# Designing a minibinder against a basic surface of DTX3L

The binder covered a surface of the E3 ubiquitin-protein ligase DTX3L, from Perciformes, formed by a helical stretch rich in lysine and arginine and the loops beside it. The target sequence may represent a single domain of the protein.

Target sequence: MDDYQHPLFFEAKRLTDKEKGKIRRYFQKKRDSGGGECSAVEPAEGDAYKISFVAKEDQERVLQKKFHNISLPSGDVRLTLNRAVAPQTPEAVAPQTPETPETPETPEQPSCSHSQVNIYIL

Starting minibinder, 93 residues: SEEEYVKRMLKIFKKHVKENPENYKKDFQKSLIEFLEDFIEDKKAYTKKEFKEEFYDFAKNELRYKGVSKKEAEKLAKKALKVFEELEKKYLN

Predicted structure:
Amino acid sequence: MDDYQHPLFFEAKRLTDKEKGKIRRYFQKKRDSGGGECSAVEPAEGDAYKISFVAKEDQERVLQKKFHNISLPSGDVRLTLNRAVAPQTPEAVAPQTPETPETPETPEQPSCSHSQVNIYIL
Amino acid sequence: SEEEYVKRMLKIFKKHVKENPENYKKDFQKSLIEFLEDFIEDKKAYTKKEFKEEFYDFAKNELRYKGVSKKEAEKLAKKALKVFEELEKKYLN
């Protein structure tokens, strides 16, 4: 996945896989977030998370928006994105251990699922 | 209302996916349904054109993330949008 070269970082309490998915889908909605094509939300140092954009312009538009409000099952969150891992911890962020890594999202389906003739019939 | 439009299209699309399982990959159809549900939850006003542009972009981006080439992802996302529009014409217009 070489295309995801423009990372941004945010701090949040511990996120479930479902919540990570909602956050990713939010950042893919250009009209809501300014963003676009991006990676899954991945854990980073401490209580930070990383999301990486394909287009630099999408990364920059997301940064220009000071606050990103997202409704999660655990409640509404307000995210601020930063270019660097060095966290500017707002005091309200809960200090939790990152989730275990390992959910191998991309390697399980190495493009074979769409190279086959029968899958292009949508 | 635009919110009602998306709610109606979600119901129609879910029925279509259920009735045509051979036409959709399980993970891809789940992602499209979650995308539609997020639109309803966001409660933001979108024109039908804006919604369809986001639907196309989301479909393409999801396929690209799963490793589909750019050219093929664009082709499949256009087909997904075309199916969505055919369902709209059949059941709403």
């Amino acid at each position: 996945m070489d295309d995801y070269q423009h990372p941004l970082f945010f701090e949040a309490k511990r996120l479930t896989d479902k919540e990570k998915g909602k956050i990713r889908r939010y950042f893919q909605k250009k009209r809501d977030s300014g963003g676009g094509e991006c990676s899954a939300v991945e854990p980073a140092e401490g209580d930070a998370y990383k999301i990486s954009f394909v287009a630099k312009e999408d990364q920059e538009r997301v940064l220009q928006k000071k606050f990103h409000n997202i409704s999660l099952p655990s409640g509404d969150v307000r995210l601020t994105l930063n270019r660097a891992v060095a966290p500017q911890t707002p005091e309200a962020v809960a200090p939790q251990t990152p989730e275990t890594p390992e959910t191998p999202e991309t390697p399980e389906q190495p493009s074979c699922s769409h190279s086959q003739v029968n899958i292009y019939i949508l | 209302s635009e919110e009602e439009y998306v709610k109606r299209m979600l119901k129609i699309f879910k029925k279509h996916v259920k009735e045509n399982p051979e036409n959709y990959k399980k993970d891809f159809q789940k992602s499209l349904i979650e995308f539609l549900e997020d639109f309803i939850e966001d409660k933001k006003a979108y024109t039908k054109k804006e919604f369809k542009e986001e639907f196309y972009d989301f479909a393409k981006n999801e396929l690209r993330y799963k490793g589909v080439s750019k050219k093929e992802a664009e082709k499949l996302a256009k087909k997904a949008l075309k199916v969505f529009e055919e369902l709209e014409k059949k059941y709403l217009n």

Every structure and binding outcome described here was computed, and none was measured.

In the starting model, the binder's helix 2 faced target K22, R25 and K29, the following loop lay against target R31 and D32, and helix 3 ran from target R31 to R24 and Y4. Each round edited the reference, meaning the best design up to that point, and was judged against it.

## Round 1: E54->D

Binder E54, in helix 3, only grazed target Q28, K29, K30 and R31. Predicted binding strength for E54->D seemed level with the reference, and the edit was not kept. The pose shifted, D54 formed a salt bridge with target R31, and binder Y65 gained a hydrogen bond to the backbone of target A40. A shorter acid apparently suited these basic surroundings equally well.

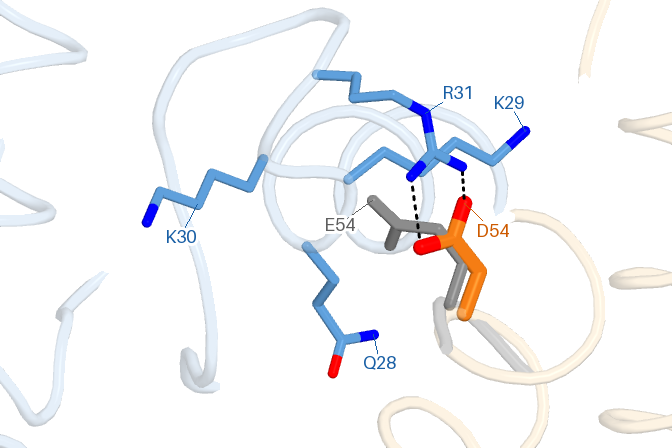
E54->D beside target Q28, K29, K30 and R31, with the old side chain gray, the new one orange and target residues blue. These views use one predicted model apiece and draw its polar contacts as dashes; the discussion ignores those that don't recur across predictions.

## Round 2: E54->P

The same glutamate, at the fringe of target Q28 to R31, became proline. Once this edit was made, the modelled interaction was undermined, so the reference stood. P54 made no lasting target contact. Proline removed the negative charge and also fits poorly within helices, and either could have accounted for the loss.

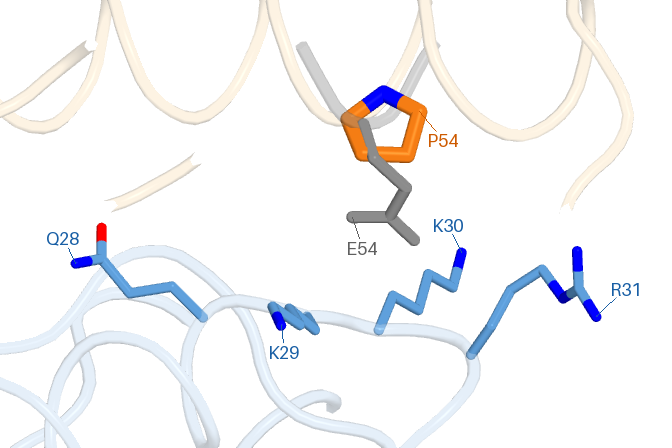
E54->P with target Q28, K29, K30 and R31.

## Round 3: E41->Y

Binder E41, in helix 2, formed a salt bridge with target K22. With tyrosine there, predicted affinity was retained, and the reference did not change. Y41 merely brushed K22, while binder F28, L63 and K79 gained contacts with I119 or I121 in the target's C-terminal tail. Either the salt bridge was dispensable or these contacts offset its loss.

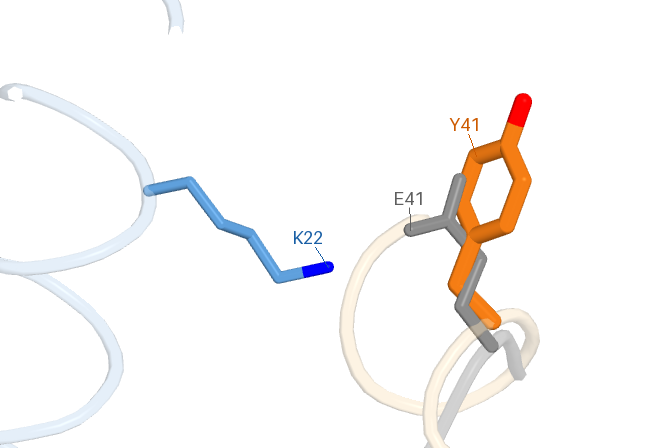
E41->Y with target K22.

## Round 4: L76->E

Binder L76, in helix 4, lightly touched target I119 and L122. Following L76->E, predicted binding was enhanced, and the variant became the reference. E76 itself only skimmed L122, but binder K25 now packed on target I119, and binder E54 formed a salt bridge with target R31. The benefit was probably indirect, perhaps from added negative charge favoring a basic partner.

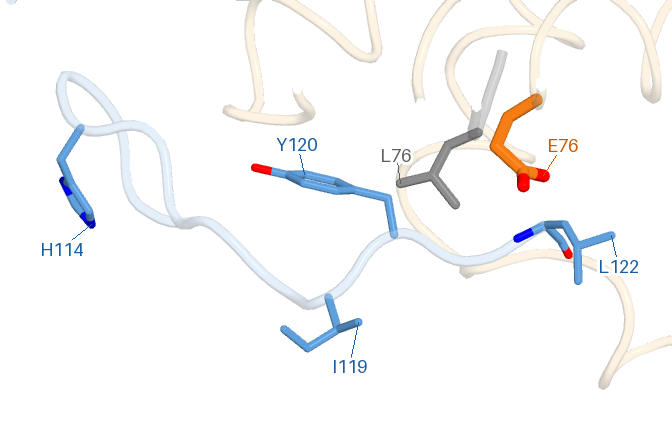
L76->E with target H114, I119, Y120 and L122.

## Round 5: Y24->F/Y46->R

Both binder tyrosines lay in loops. Y24 packed on target L122, while Y46 rested on target R31 and D32 and hydrogen-bonded to D32. Together the edits were predicted to help binding, and both were carried forward.

In a shifted pose, F24 had no persistent target contact, and binder K25 left the target's tail. R46 formed a salt bridge with D32 and packed on R31 despite their like charges. Pairing with an acid on this largely basic surface was a plausible source of the gain, but neither edit was tried alone.

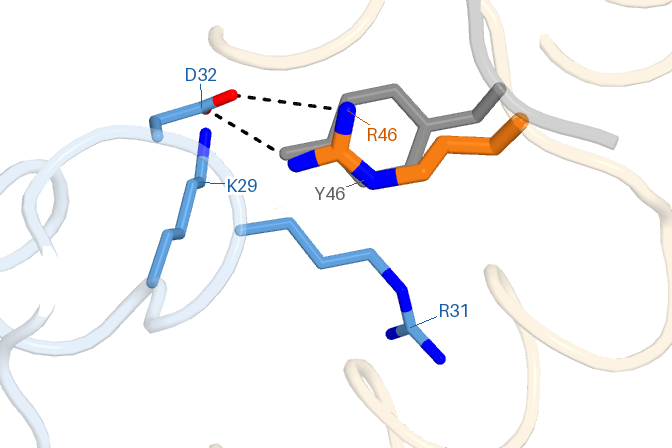
Y46->R with target K29, R31 and D32.

## Round 6: N23->I

Binder N23 sat in a loop without steady contact with the target. With isoleucine in its place, the binder was expected to bind just as tightly, and the edit was set aside. I23 also stayed clear of the target, which probably explained the indifference. Elsewhere, binder D38 traded packing on target K22 for a salt bridge with it.

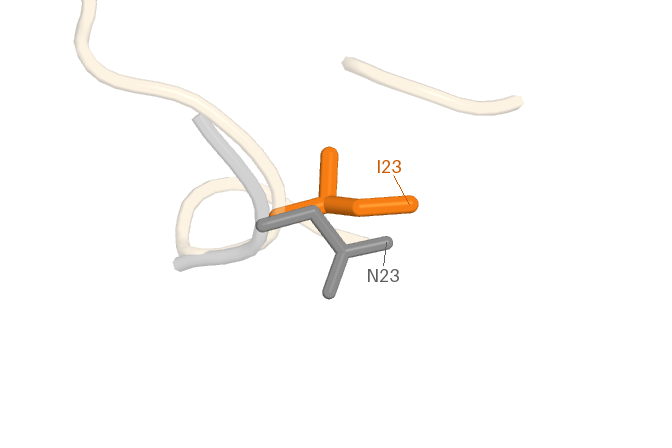
N23->I, with no target residue near enough to be drawn.

## Round 7: E3->K

Binder E3, in helix 1, likewise had no regular partner on the target. Computed binding strength for E3->K appeared to match the reference, which was retained. K3 found no partner either, although helix 2 rearranged some contacts with target K22 and K29. A charge reversal away from the interface seemed to matter little.

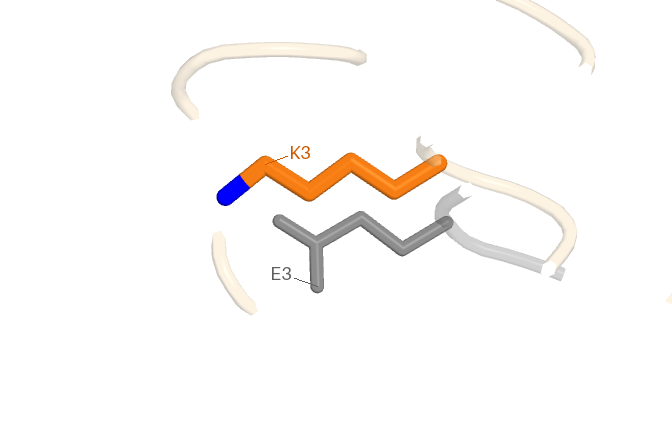
E3->K, with no target residue within drawing distance.

## Round 8: Y65->M

Binder Y65, in helix 3, packed against target Y4, R24, S39 and A40. With methionine substituted, the predicted interaction was preserved, and the edit was not adopted. M65 kept R24 and A40 but gave up Y4 and S39, while binder K44 gained a salt bridge with target D32. A flexible nonpolar side chain apparently served as well as the ring.

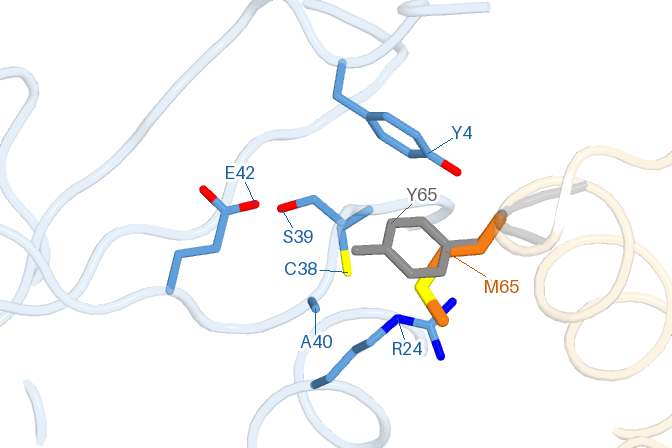
Y65->M with target Y4, R24, C38, S39, A40 and E42.

## Round 9: D38->E/E54->Q

Binder D38, in helix 2, packed on target K22 and R25 and formed a salt bridge with R25, while binder E54 paired with target R31. Predicted affinity for the double variant was greatly diminished, and it was discarded. The complex could not be modelled with confidence. Neutralizing position 54 was a likely cause, although the longer acid at 38 could have contributed.

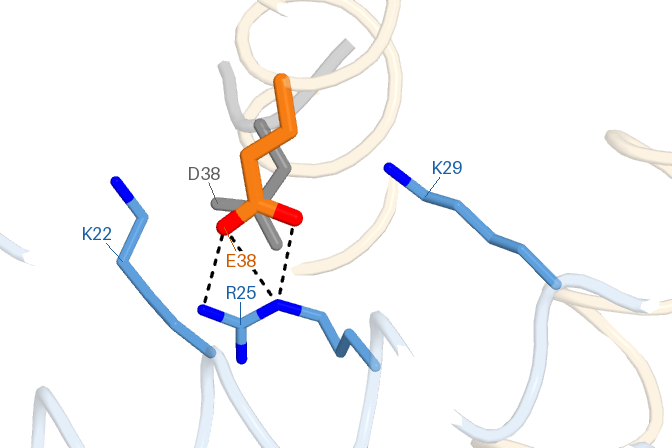
D38->E with target K22, R25 and K29.

## Round 10: E50->W

Binder E50, in helix 3, lay against target R31. Following E50->W, predicted binding was sharply reduced, and the reference held. W50 still packed on R31, but binder D42 lost its salt bridges with target K22 and K29 and sat near the like-charged target D32. Contact with the arginine was seemingly not enough: the ring lacked a complementary charge, and its bulk may have disturbed the neighboring pairs.

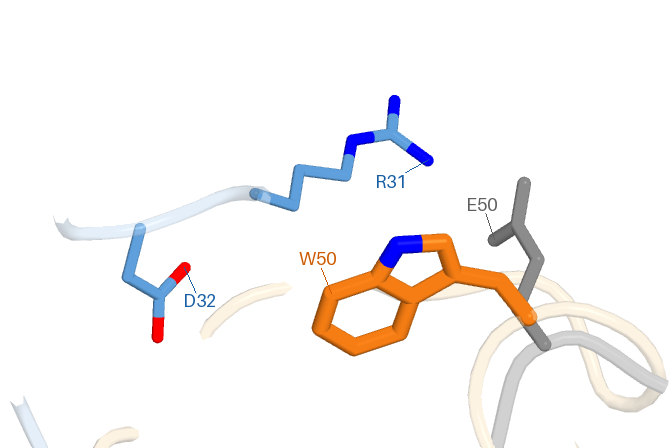
E50->W with target R31 and D32.

## Round 11: F39->L

Binder F39, in helix 2, made only glancing contact with target K29. In the prediction, F39->L hindered binding severely, and it was dropped. L39 touched K29 just as lightly, so direct contact did not explain the result. Binder F35 lost its packing on K29, and binder R46 left target R31 and approached the like-charged K29. The phenylalanine may have supported the binder's own packing, holding these neighbors in place.

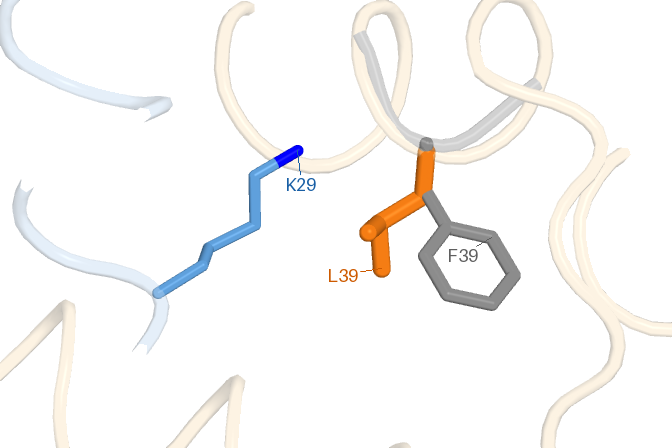
F39->L with target K29.

## Round 12: E54->M

Binder E54, salt-bridged to target R31, was replaced by methionine. The binder was expected to bind far less tightly, so the glutamate stayed. M54 packed on target K29 instead, and helix 2 lost some contacts with K22 and K29. Methionine has a similar reach to glutamate but no charge, which suggested that nonpolar packing could not replace the ion pair.

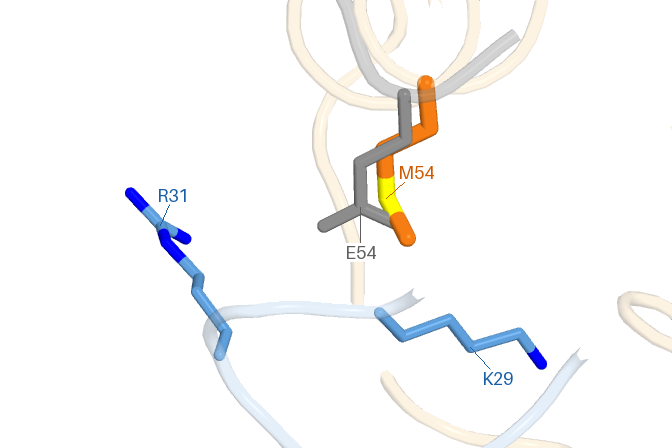
E54->M with target K29 and R31.

## Round 13: E54->K

The glutamate paired with target R31 was next changed to lysine. Predicted binding strength seemed far lower than for the reference, and the edit was rejected. No reliable pose emerged. A positive charge beside target K29 and R31 would presumably be repelled, consistent with aspartate being the only replacement tolerated at this position.

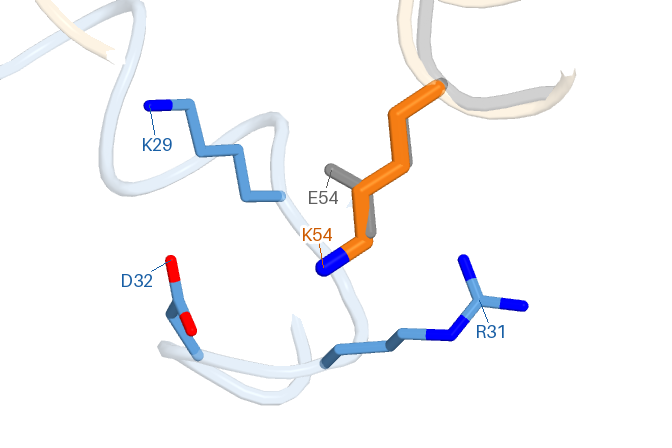
E54->K, laid onto the reference pose, with target K29, R31 and D32.

## Round 14: E41->K/E50->T

Binder E41 paired with target K22, and binder E50 packed on target R31. Once both edits were made, the modelled interaction was badly undermined, and neither was kept. The pose moved, K41 had no stable contact, T50 scarcely reached R31, and binder D38 lost its packing on target K22 and R25. Removing two acids and adding a base probably spoiled the charge match, though the blame could not be divided between the edits.

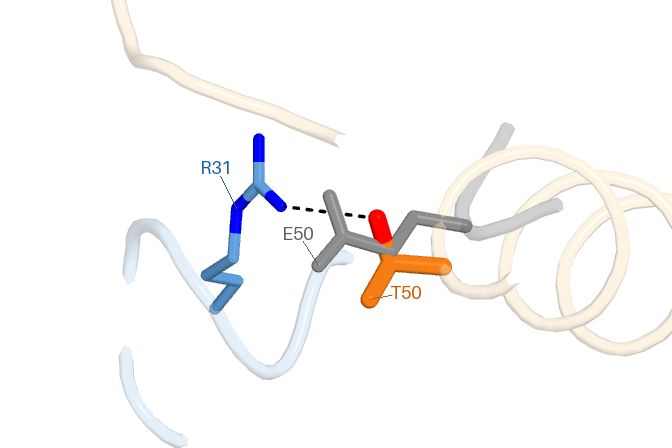
E50->T with target R31.

## Round 15: D38->Q

Binder D38, which packed on target K22 and R25 and formed a salt bridge with R25, became glutamine. Predicted affinity improved, and this variant became the reference. Q38 kept the packing and hydrogen-bonded both to R25 and to the backbone of K22, although binder D42 lost its salt bridge with K22.

An amide can donate hydrogen bonds as well as accept them, whereas a carboxylate only accepts. That versatility, with the added reach, may have outweighed the lost charge.

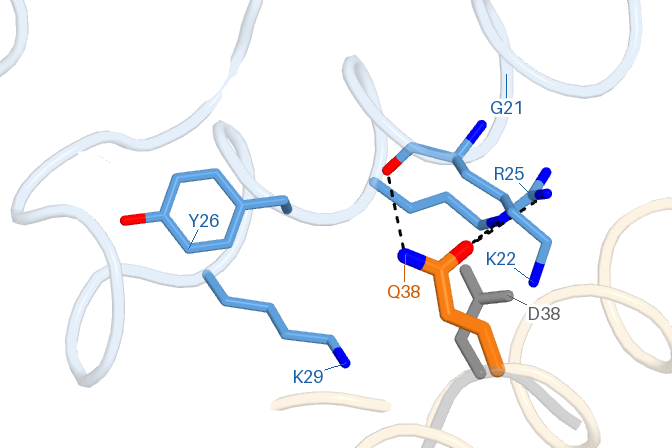
D38->Q with target G21, K22, R25, Y26 and K29.

## Round 16: F39->Y/R46->W

Binder F39 grazed target K29, while binder R46 packed on target R31 and paired with target D32. Following these edits, computed binding was reduced, and the reference remained. Y39 still only brushed K29. W46 spread across K29, R31 and D32 without a salt bridge, and binder D42 lay close to the like-charged D32. Losing the positive charge between these acids may have been costly, but so may the new hydroxyl at 39.

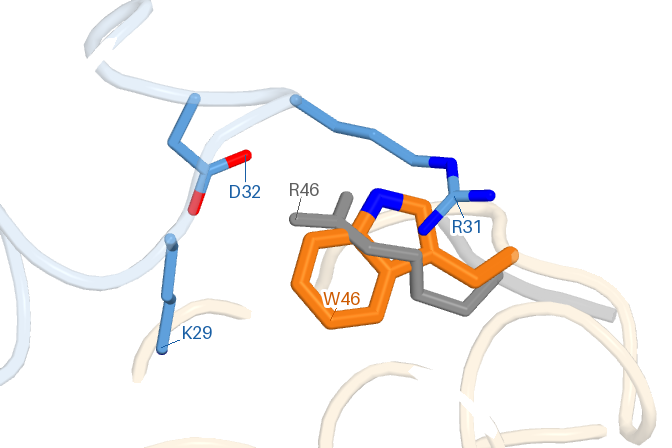
R46->W with target K29, R31 and D32.

## Round 17: E34->D

Binder E34, in helix 2, formed a salt bridge with target R25. E34->D was predicted to be binding-neutral and was not carried forward. The shorter D34 hardly reached R25. The bridge seemed dispensable, perhaps because binder Q38 and F58 also engaged that arginine and a negative charge remained nearby.

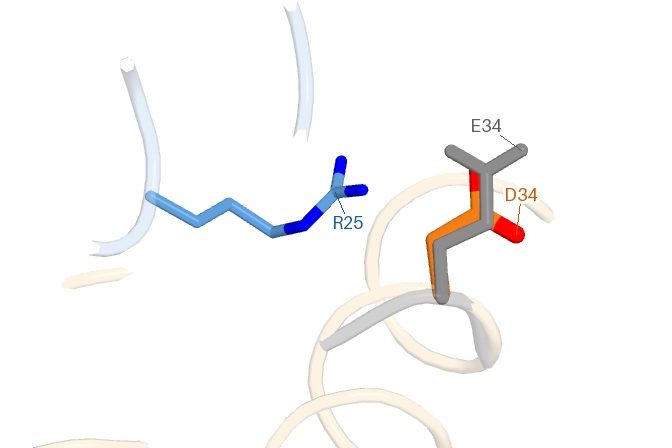
E34->D with target R25.

## Round 18: E50->S/F58->Y

In helix 3 of the reference, E50 packed on target R31 and formed a salt bridge with it, and F58 packed on target R25. With both edits, the binder was expected to bind much less tightly, and the variant was abandoned. Its placement on the target was uncertain. The result fitted the other losses seen when the acid at 50 was removed, leaving the effect of tyrosine at 58 unknown.

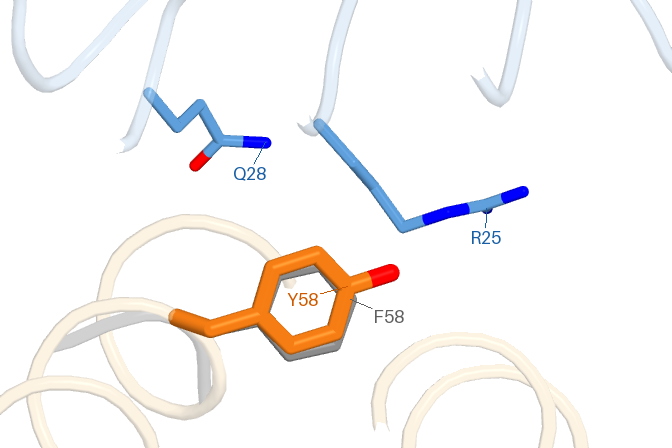
F58->Y, laid onto the reference pose, with target R25 and Q28.

## Round 19: E53->M/E54->Q

Binder E53 and E54, neighbors in helix 3, each formed a salt bridge with target R31. Predicted binding strength for the double variant fell far below that of the reference, which stayed in place. M53 made no sustained contact, and Q54 only skimmed target K29. Stripping negative charge from around R31 was the probable cause, though the separate importance of E53 was not established.

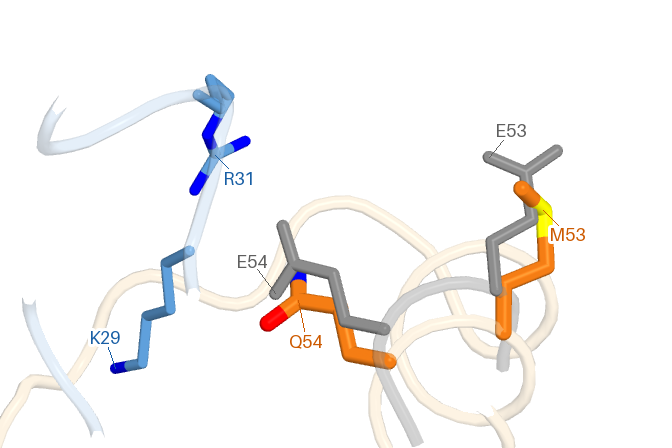
E53->M/E54->Q with target K29 and R31.

## The resulting design

The best design overall came from round 15 and carried Y24->F/D38->Q/Y46->R/L76->E. It was predicted to bind far better than the starting design, and its interface was modelled with confidence.

Final sequence: SEEEYVKRMLKIFKKHVKENPENFKKDFQKSLIEFLEQFIEDKKARTKKEFKEEFYDFAKNELRYKGVSKKEAEKEAKKALKVFEELEKKYLN

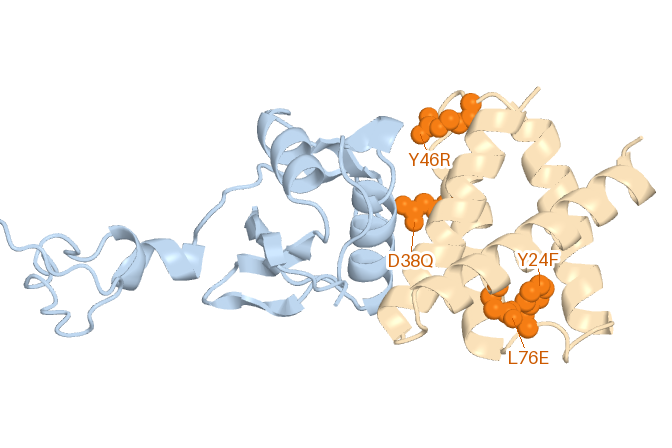
The whole final complex, with the target pale blue, the binder pale orange and the side chains that differ from the start as orange spheres.

## What the target wants from a binder

The predictions favored, above all, acidic side chains around target R31, supplied by binder E50, E53 and E54. Every variant that removed the acid at 50 or 54 had weaker predicted binding, usually much weaker. Aspartate was acceptable at 54, but the models argued against proline, methionine or lysine there, and against tryptophan at 50.

Negative charge was not preferred everywhere. At binder position 38, facing target K22 and R25, the predictions favored a hydrogen-bonding glutamine over aspartate. Arginine at 46 complemented target D32, although its evidence came only from paired edits. They also favored phenylalanine over leucine at 39 and glutamate over leucine at 76, though both positions made little direct contact.

Binder D42 and E62 paired with target K29 and R24, binder F58 packed on target R25, binder K44 on target D32, and binder N61 hydrogen-bonded to target Q28, but none was tested alone. The models left more freedom at binder positions 34, 41 and 65, which accepted aspartate, tyrosine and methionine respectively, and at 3 and 23, away from the interface.